Fitting a minibinder to a Bradymonadales N-acetyltransferase

An arginine on a helix of this Bradymonadales N-acetyltransferase offers a binder both a positive charge and a long flank to lean on. Our 90-residue minibinder starts with an aspartate, a leucine and a phenylalanine around it.

Target sequence, possibly a single domain: MNLRFSGEQSPATLTDTDTDVVVSRIDFRTDGDTFFLDYLWTNPEFRGQGHAREMVDHFSAFVQTRGGRITPICGVARAMMQGDARYTDVLHVGLRPR

Starting binder: MSKEDILELAKKSKDKDEKRLLEIAADNFDKLGVPDSAKSVKALYDYVKNQLFLDFYDENGFPIYSVMVEYDEKTGELTIYKSRGSRKDV

In silico complex, binder last:
Amino acid sequence: MNLRFSGEQSPATLTDTDTDVVVSRIDFRTDGDTFFLDYLWTNPEFRGQGHAREMVDHFSAFVQTRGGRITPICGVARAMMQGDARYTDVLHVGLRPR
Amino acid sequence: MSKEDILELAKKSKDKDEKRLLEIAADNFDKLGVPDSAKSVKALYDYVKNQLFLDFYDENGFPIYSVMVEYDEKTGELTIYKSRGSRKDV
Repeated sequence: MNLRFSGEQSPATLTDTDTDVVVSRIDFRTDGDTFFLDYLWTNPEFRGQGHAREMVDHFSAFVQTRGGRITPICGVARAMMQGDARYTDVLHVGLRPR
Repeated sequence: MSKEDILELAKKSKDKDEKRLLEIAADNFDKLGVPDSAKSVKALYDYVKNQLFLDFYDENGFPIYSVMVEYDEKTGELTIYKSRGSRKDV
């Protein structure tokens, strides 16, 4: 399986280029340099394999290339990001671990 | 689940700005779009941007819905950002 990330328009997708199947999706909106993470989804056939975290990693890297910060509205994504220091710099400052 | 569950969170809050947002959210409960399956709610307050997050959970304790609430005291404008995502979706 060869995964390609695309995030230039919402939804951001992680797609298997061998099958054209979308493995994971993030619905997002922007306001200035703030990226609101509205929805995190993994295709049911690919769950339990770490693709949700892989997707958040790709999305985080993409947002950082745009000089942005993430405000995860999605509570699942917010808990995932707050629980791992790799996301501290990309999280909006009010949501960082203290 | 009802606005009373949010008002209980407001009673427990020790931050007046968080308490204010919780009361506004409760007064506008019908606008939050809370699923009928929601059985409990937790709040997270962002004191830097004065933003309130409400996370809703089903009977099994799984997260199923979230909102972020902003209120502009100058204009009276309430803004609600909604997330449909649940733990089962990831």

Every structure here, and every gain, loss or tie, is computed rather than measured. Each round makes replacements in the template, the best binder so far.

What does D55T+R84Y+G85A do? The binder's D55 forms a salt bridge with that arginine, target R78. Binder R84 pairs with target D27, and G85 grazes target Y39. Prediction: it ranks far worse. No reliable pose emerges, so the loss of either salt bridge is only a suspect.

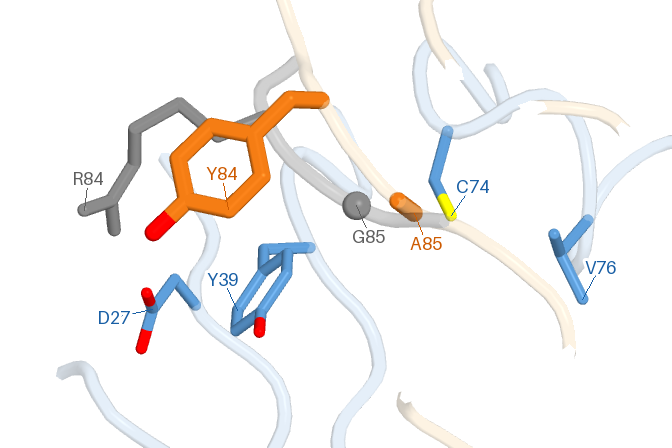
R84Y+G85A near target D27, Y39, C74 and V76, with old side chains gray, new ones orange and target residues blue. The close-ups each come from a single predicted structure, whose polar contacts are dashed; the description keeps to bonds found in a majority of the models.

How about K49R+D55N? K49 rests on target H92, and D55 pairs with target R78. Prediction: this scores far below the template, again without a dependable pose. Both rounds remove the charge at 55, though neither does so alone.

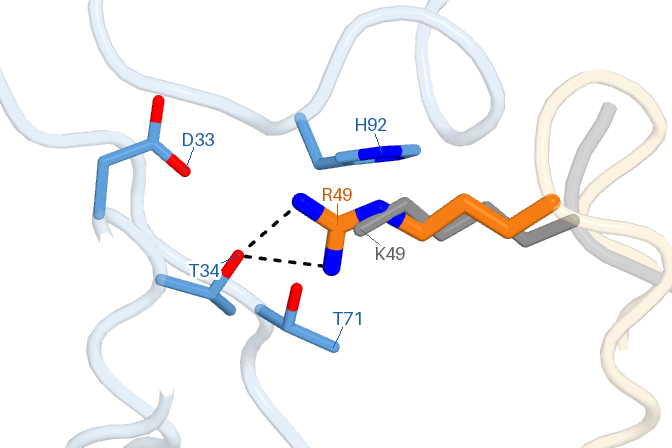
K49R near target D33, T34, T71 and H92.

And K49R by itself, at that same contact with target H92? Prediction: it ranks better and becomes the template. R49 keeps the packing and hydrogen-bonds to H92, while binder D46 gives up its own bond there. This points to D55N as the trouble in the previous round.

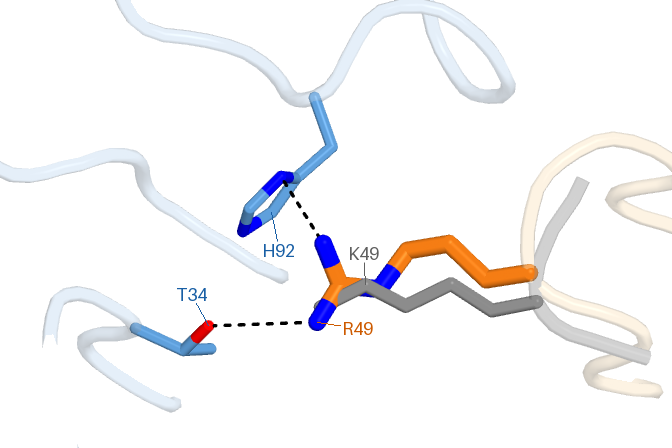
K49R beside target T34 and H92.

What follows from D46R+Y81F? D46 lies against target G94, and Y81 against target R29 and I73. Prediction: a much weaker binder is expected. R46 bonds to target H92 and the V93 backbone, and F81 covers target F36 and I73. However, binder R49 stops packing on H92, and S83 and K88 lose hydrogen bonds, which may outweigh the gains.

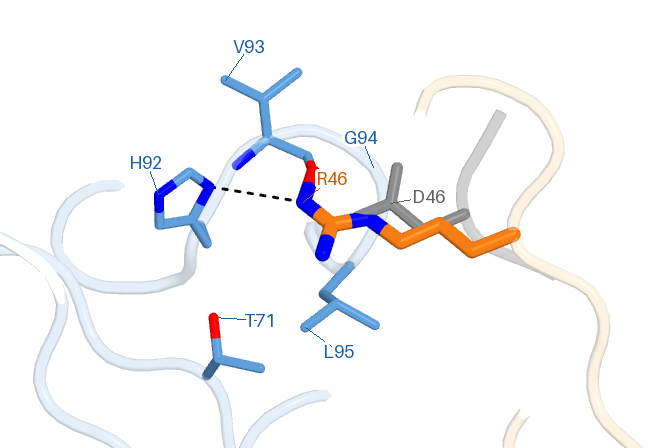
D46R among target T71, H92, V93, G94 and L95.

Does G85S matter, where the glycine only brushes target C74 and V76? Prediction: it is harmless, ranking about level, and the template stays. The serine hydrogen-bonds to the backbone of target G75 and V76, perhaps only repaying the cost of taking its hydroxyl out of water.

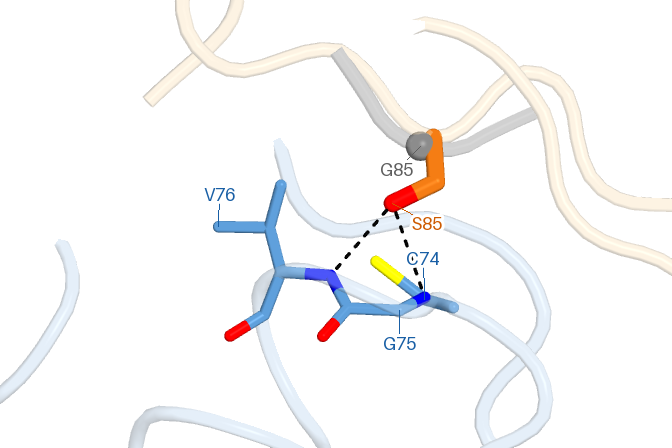
G85S beside target C74, G75 and V76.

What about Y81R+S83G+R87Y? Y81 sits on target R29 and I73, S83 bonds to the backbone of target D38 and C74, and R87 skims target V76. Prediction: the trio scores above the template and is carried forward. R81 forms a salt bridge with target D31 while lying along F36 and I73, and Y87 settles on V76. G83 makes little contact, but binder R84 gains a backbone bond with target D38, so the glycine may let the strands pair. The credit cannot be divided.

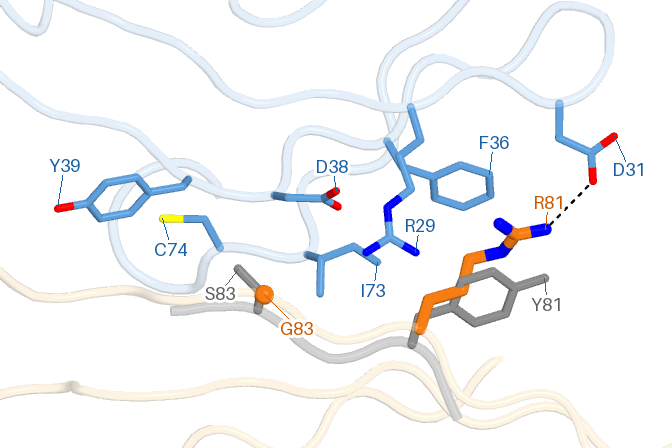
Y81R+S83G near target R29, D31, F36, D38, I73 and C74.

How does F53Y+V90K fare? F53 nestles among target T71, I73, R78 and L95, while V90 touches target L40 and V76 and bonds to T42 through its backbone. Prediction: it is very harmful. Y53 keeps the same neighbors, but K90 loses the valine's contacts. A charge probably suits that greasy patch poorly, though the new hydroxyl at 53 could also cost something.

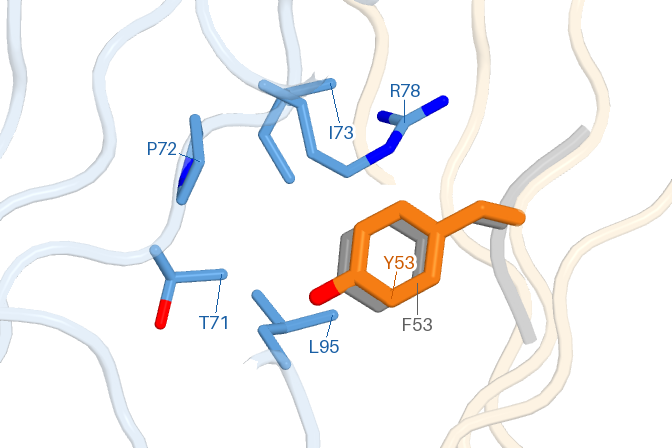
F53Y among target T71, P72, I73, R78 and L95.

What happens with S2D+G85S? S2 has no lasting target contact, and G85 still only brushes target C74 and V76. Prediction: the pair ranks better and joins the template. S85 again bonds to the backbone of target G75 and V76, while D2 finds no steady partner. Since G85S was neutral in the earlier template, the contacts leave open whether D2 or the serine's changed surroundings account for the gain.

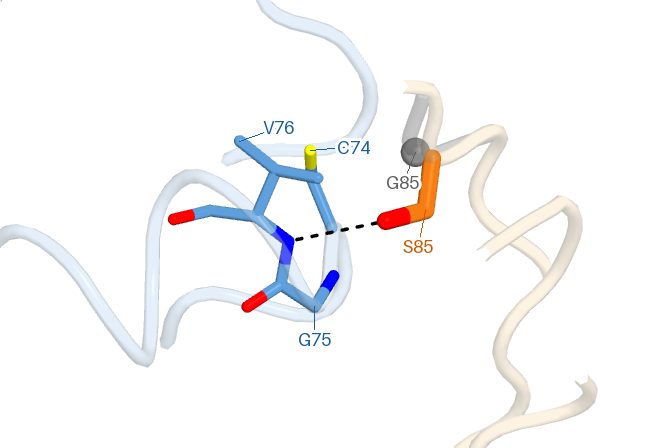
G85S next to target C74, G75 and V76.

Where does Y47T+D89N land? Binder Y47 leans on target R98. D89 packs against and hydrogen-bonds to target Y39, and pairs backbones with target T42. Prediction: below the template. T47 loses contact, and N89 trades Y39 for target W41 while keeping the backbone bond. Either loss could explain the drop.

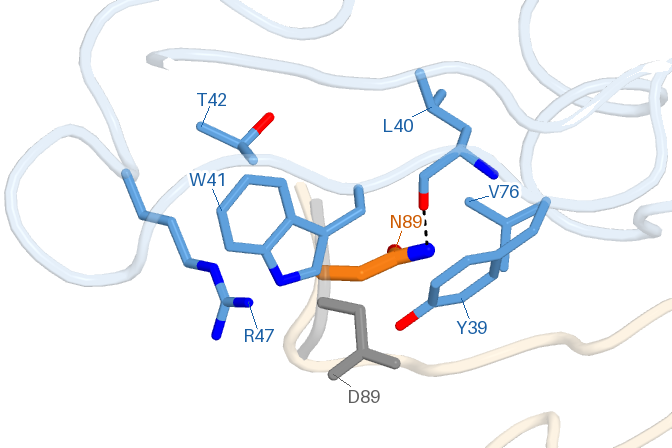
D89N near target Y39, L40, W41, T42, R47 and V76.

What comes of P63A+K82A+D89M? P63 rests on target V76, K82 hardly meets target D38 and I73, and D89 holds target Y39 and T42. Prediction: it ranks far worse. A63 and A82 make scant contact, M89 has no steady partner, and binder S85 and K88 lose hydrogen bonds. The binder's tail appears to shift out of place.

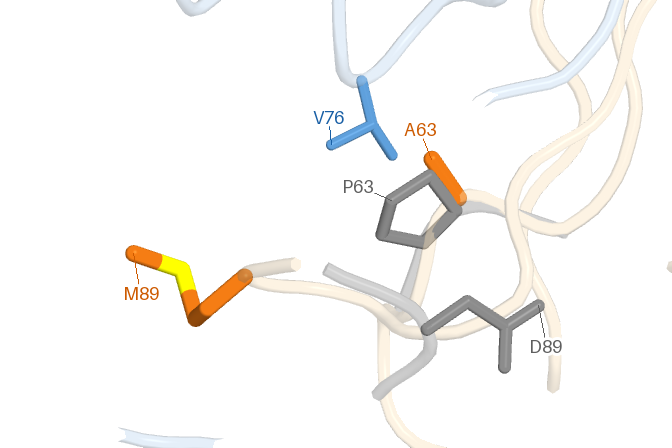
D89M+P63A with target V76, the old binder laid onto the new pose.

What is the effect of G83S+D89E? G83 lies lightly against target D38 and I73, and D89 bonds to target Y39 and T42. Prediction: binding is expected to be much weaker. E89 keeps both bonds, and S83 bonds to the D38 backbone. But binder R84 loses its backbone pairing there and R81 its salt bridge to target D31, suggesting that a side chain at 83 disturbs this arrangement.

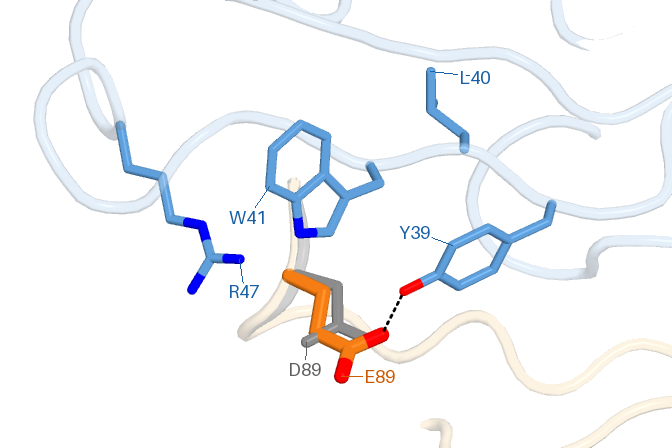
D89E near target Y39, L40, W41 and R47.

And G83S+R84K+D89N? G83 and D89 start as before, while R84 pairs backbones with target D38 and both packs on and bonds to target Y39. Prediction: this scores far below the template. N89 keeps the Y39 and T42 bonds and S83 bonds to the D38 backbone, but K84 merely grazes Y39. Binder R81 again loses target D31, adding to the suspicion about serine at 83.

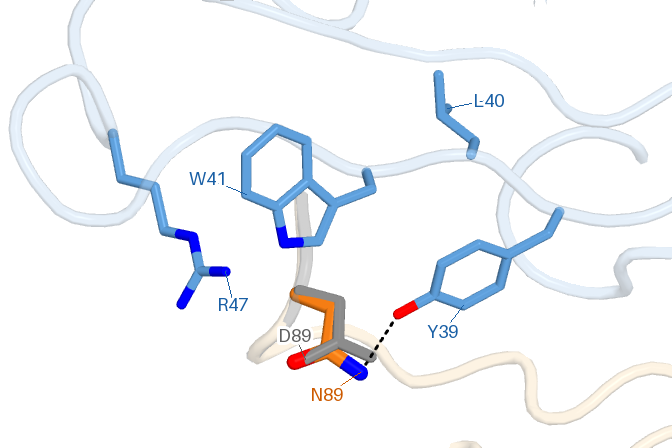
D89N with target Y39, L40, W41 and R47.

What does D46L+V48W+D89V bring? D46 touches target G94, V48 touches target V93 and G94, and D89 holds target Y39 and T42. Prediction: the set is very harmful. L46 adds target L95, but W48 loses V93. V89 leaves Y39 for target L40 and V76, the usual partners of binder V90, hinting that the tail slips by a residue.

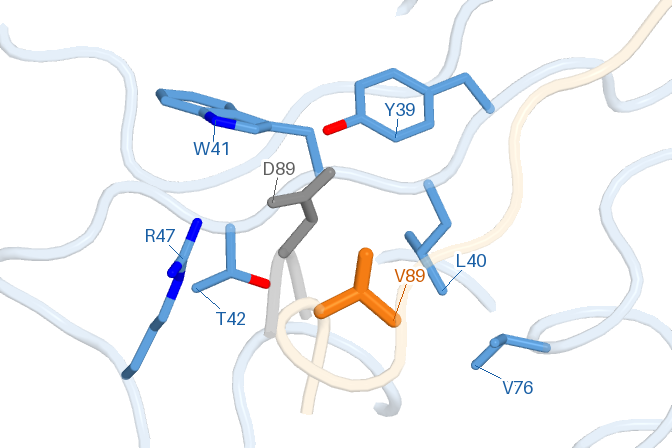
D89V near target Y39, L40, W41, T42, R47 and V76.

How does L44E+D55N+D89A compare? L44 packs on target R78, D55 pairs with its charge, and D89 bonds to target Y39 and T42. Prediction: it ranks far worse. E44 takes up a salt bridge with R78 and bonds to target Q82, while N55 keeps only a hydrogen bond to R78. A89 touches target Y39 and W41 but cannot make the side-chain bond, and binder V90 lets go of T42. The relocated charge apparently fails to cover these losses.

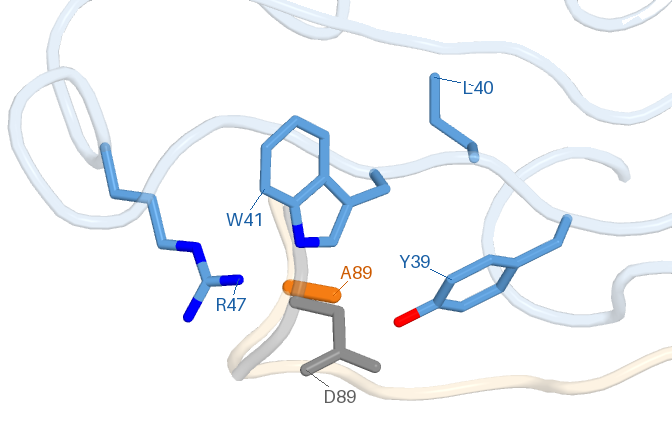
D89A near target Y39, L40, W41 and R47.

What about L44Q+V48D, with L44 against target R78 and V48 against target V93 and G94? Prediction: a stronger binder is expected, and it becomes the template. Q44 hydrogen-bonds to target Q82 and D48 stays on V93. Binder D46 and F53 gain packing on target L95 and I73 respectively, though R49 loses its hydrogen bonds. Polar side chains may suit this edge of the site, but neither replacement is tested alone.

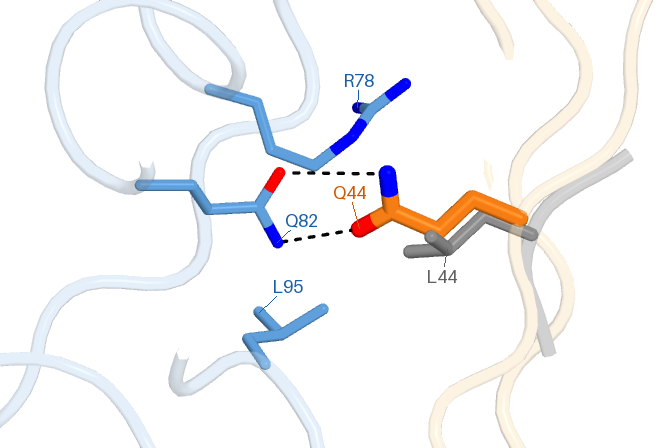
L44Q near target R78, Q82 and L95.

Does V90M change things, where the valine sits on target L40 and V76? Prediction: it scores about even, so the valine stays. Methionine keeps those contacts and the backbone bond to target T42, and also reaches target A52 and M80. The cost of ordering a flexible side chain may cancel the extra packing.

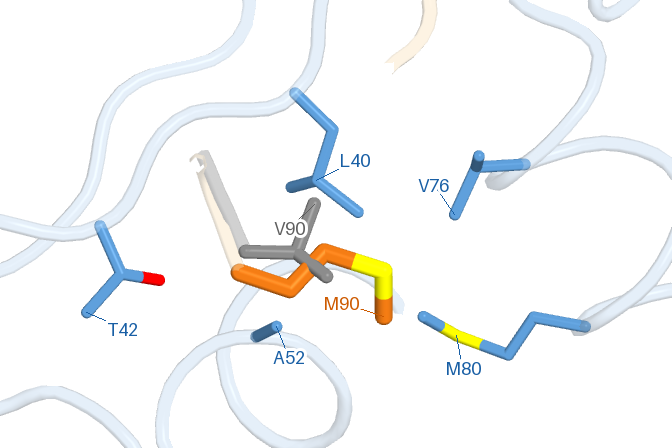
V90M among target L40, T42, A52, V76 and M80.

What results from Q51W+F53W+R81M? Q51 skims target T71, F53 sits among target T71, I73, R78 and L95, and R81 pairs with target D31 across F36 and I73. Prediction: it falls far below the template. W51 gains packing on F36 and T71, but W53 and M81 both lose I73, and the D31 salt bridge disappears. Crowding and the missing charge may both contribute.

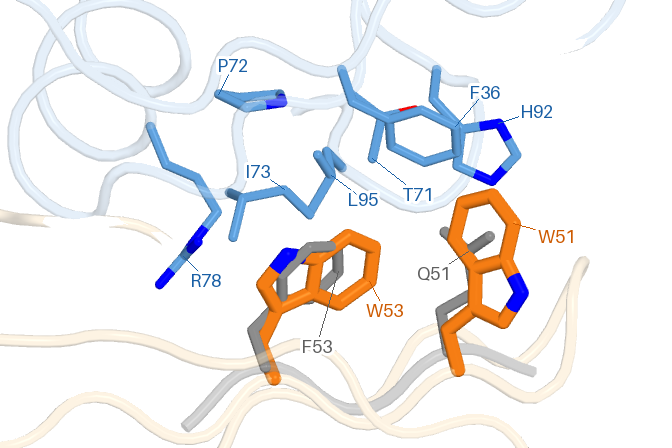
F53W+Q51W near target F36, T71, I73, R78 and L95.

How does Q44E+F53A do? Q44 bonds to target Q82, and F53 lies in its pocket beside target R78. Prediction: a much weaker binder is expected. E44 forms a salt bridge with R78 and touches target L95, but A53 makes hardly any contact. Emptying the pocket is the likely cost, although glutamate at 44 also appeared in an earlier losing design.

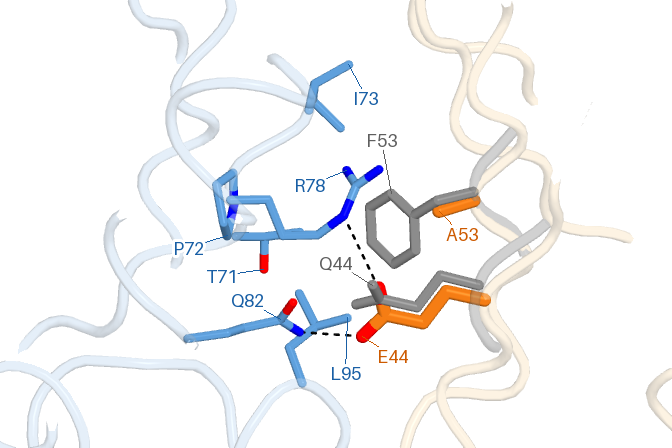
Q44E+F53A near target T71, I73, R78, Q82 and L95.

The best design is the template from round 15, carrying S2D+L44Q+V48D+K49R+Y81R+S83G+G85S+R87Y. It ranks far better than the start, with a confidently predicted interface.

Final binder: MDKEDILELAKKSKDKDEKRLLEIAADNFDKLGVPDSAKSVKAQYDYDRNQLFLDFYDENGFPIYSVMVEYDEKTGELTIRKGRSSYKDV

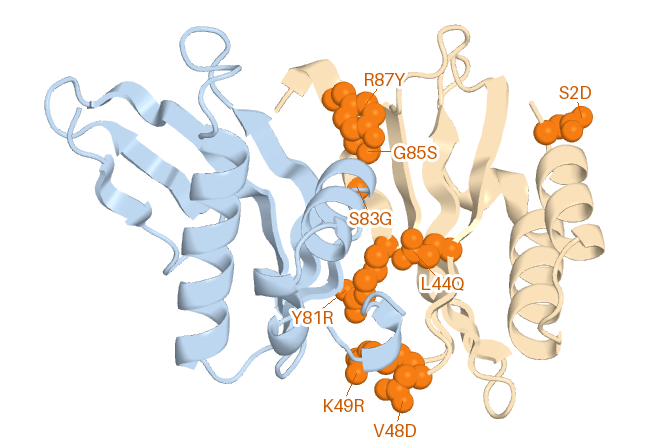
The final complex, target pale blue and binder pale orange, with side chains that differ from the start as orange spheres.

So what does this target want? Around target R78, the predictions favor aspartate at binder position 55, phenylalanine at 53 in the pocket lined by target I73 and L95, and glutamine at 44 reaching target Q82. Nearby, they favor arginine at 49 against target H92, the only gain traced to a single replacement.

Along the binder's last strand and tail, they favor arginine at 81 for target D31, glycine at 83, arginine at 84 beside target Y39, a small residue at 85 and tyrosine at 87 on target V76. Aspartate at 89 holds target Y39 and T42, and position 90 suits a hydrophobic side chain, valine or methionine, against target L40 and V76.

The predictions argue against neutralizing binder D55, resizing F53, replacing D89, putting a charge at 90 or restoring serine at 83 beside R81. These cautions come from combined replacements, so each is an inference. Added contacts alone do not guarantee a better rank.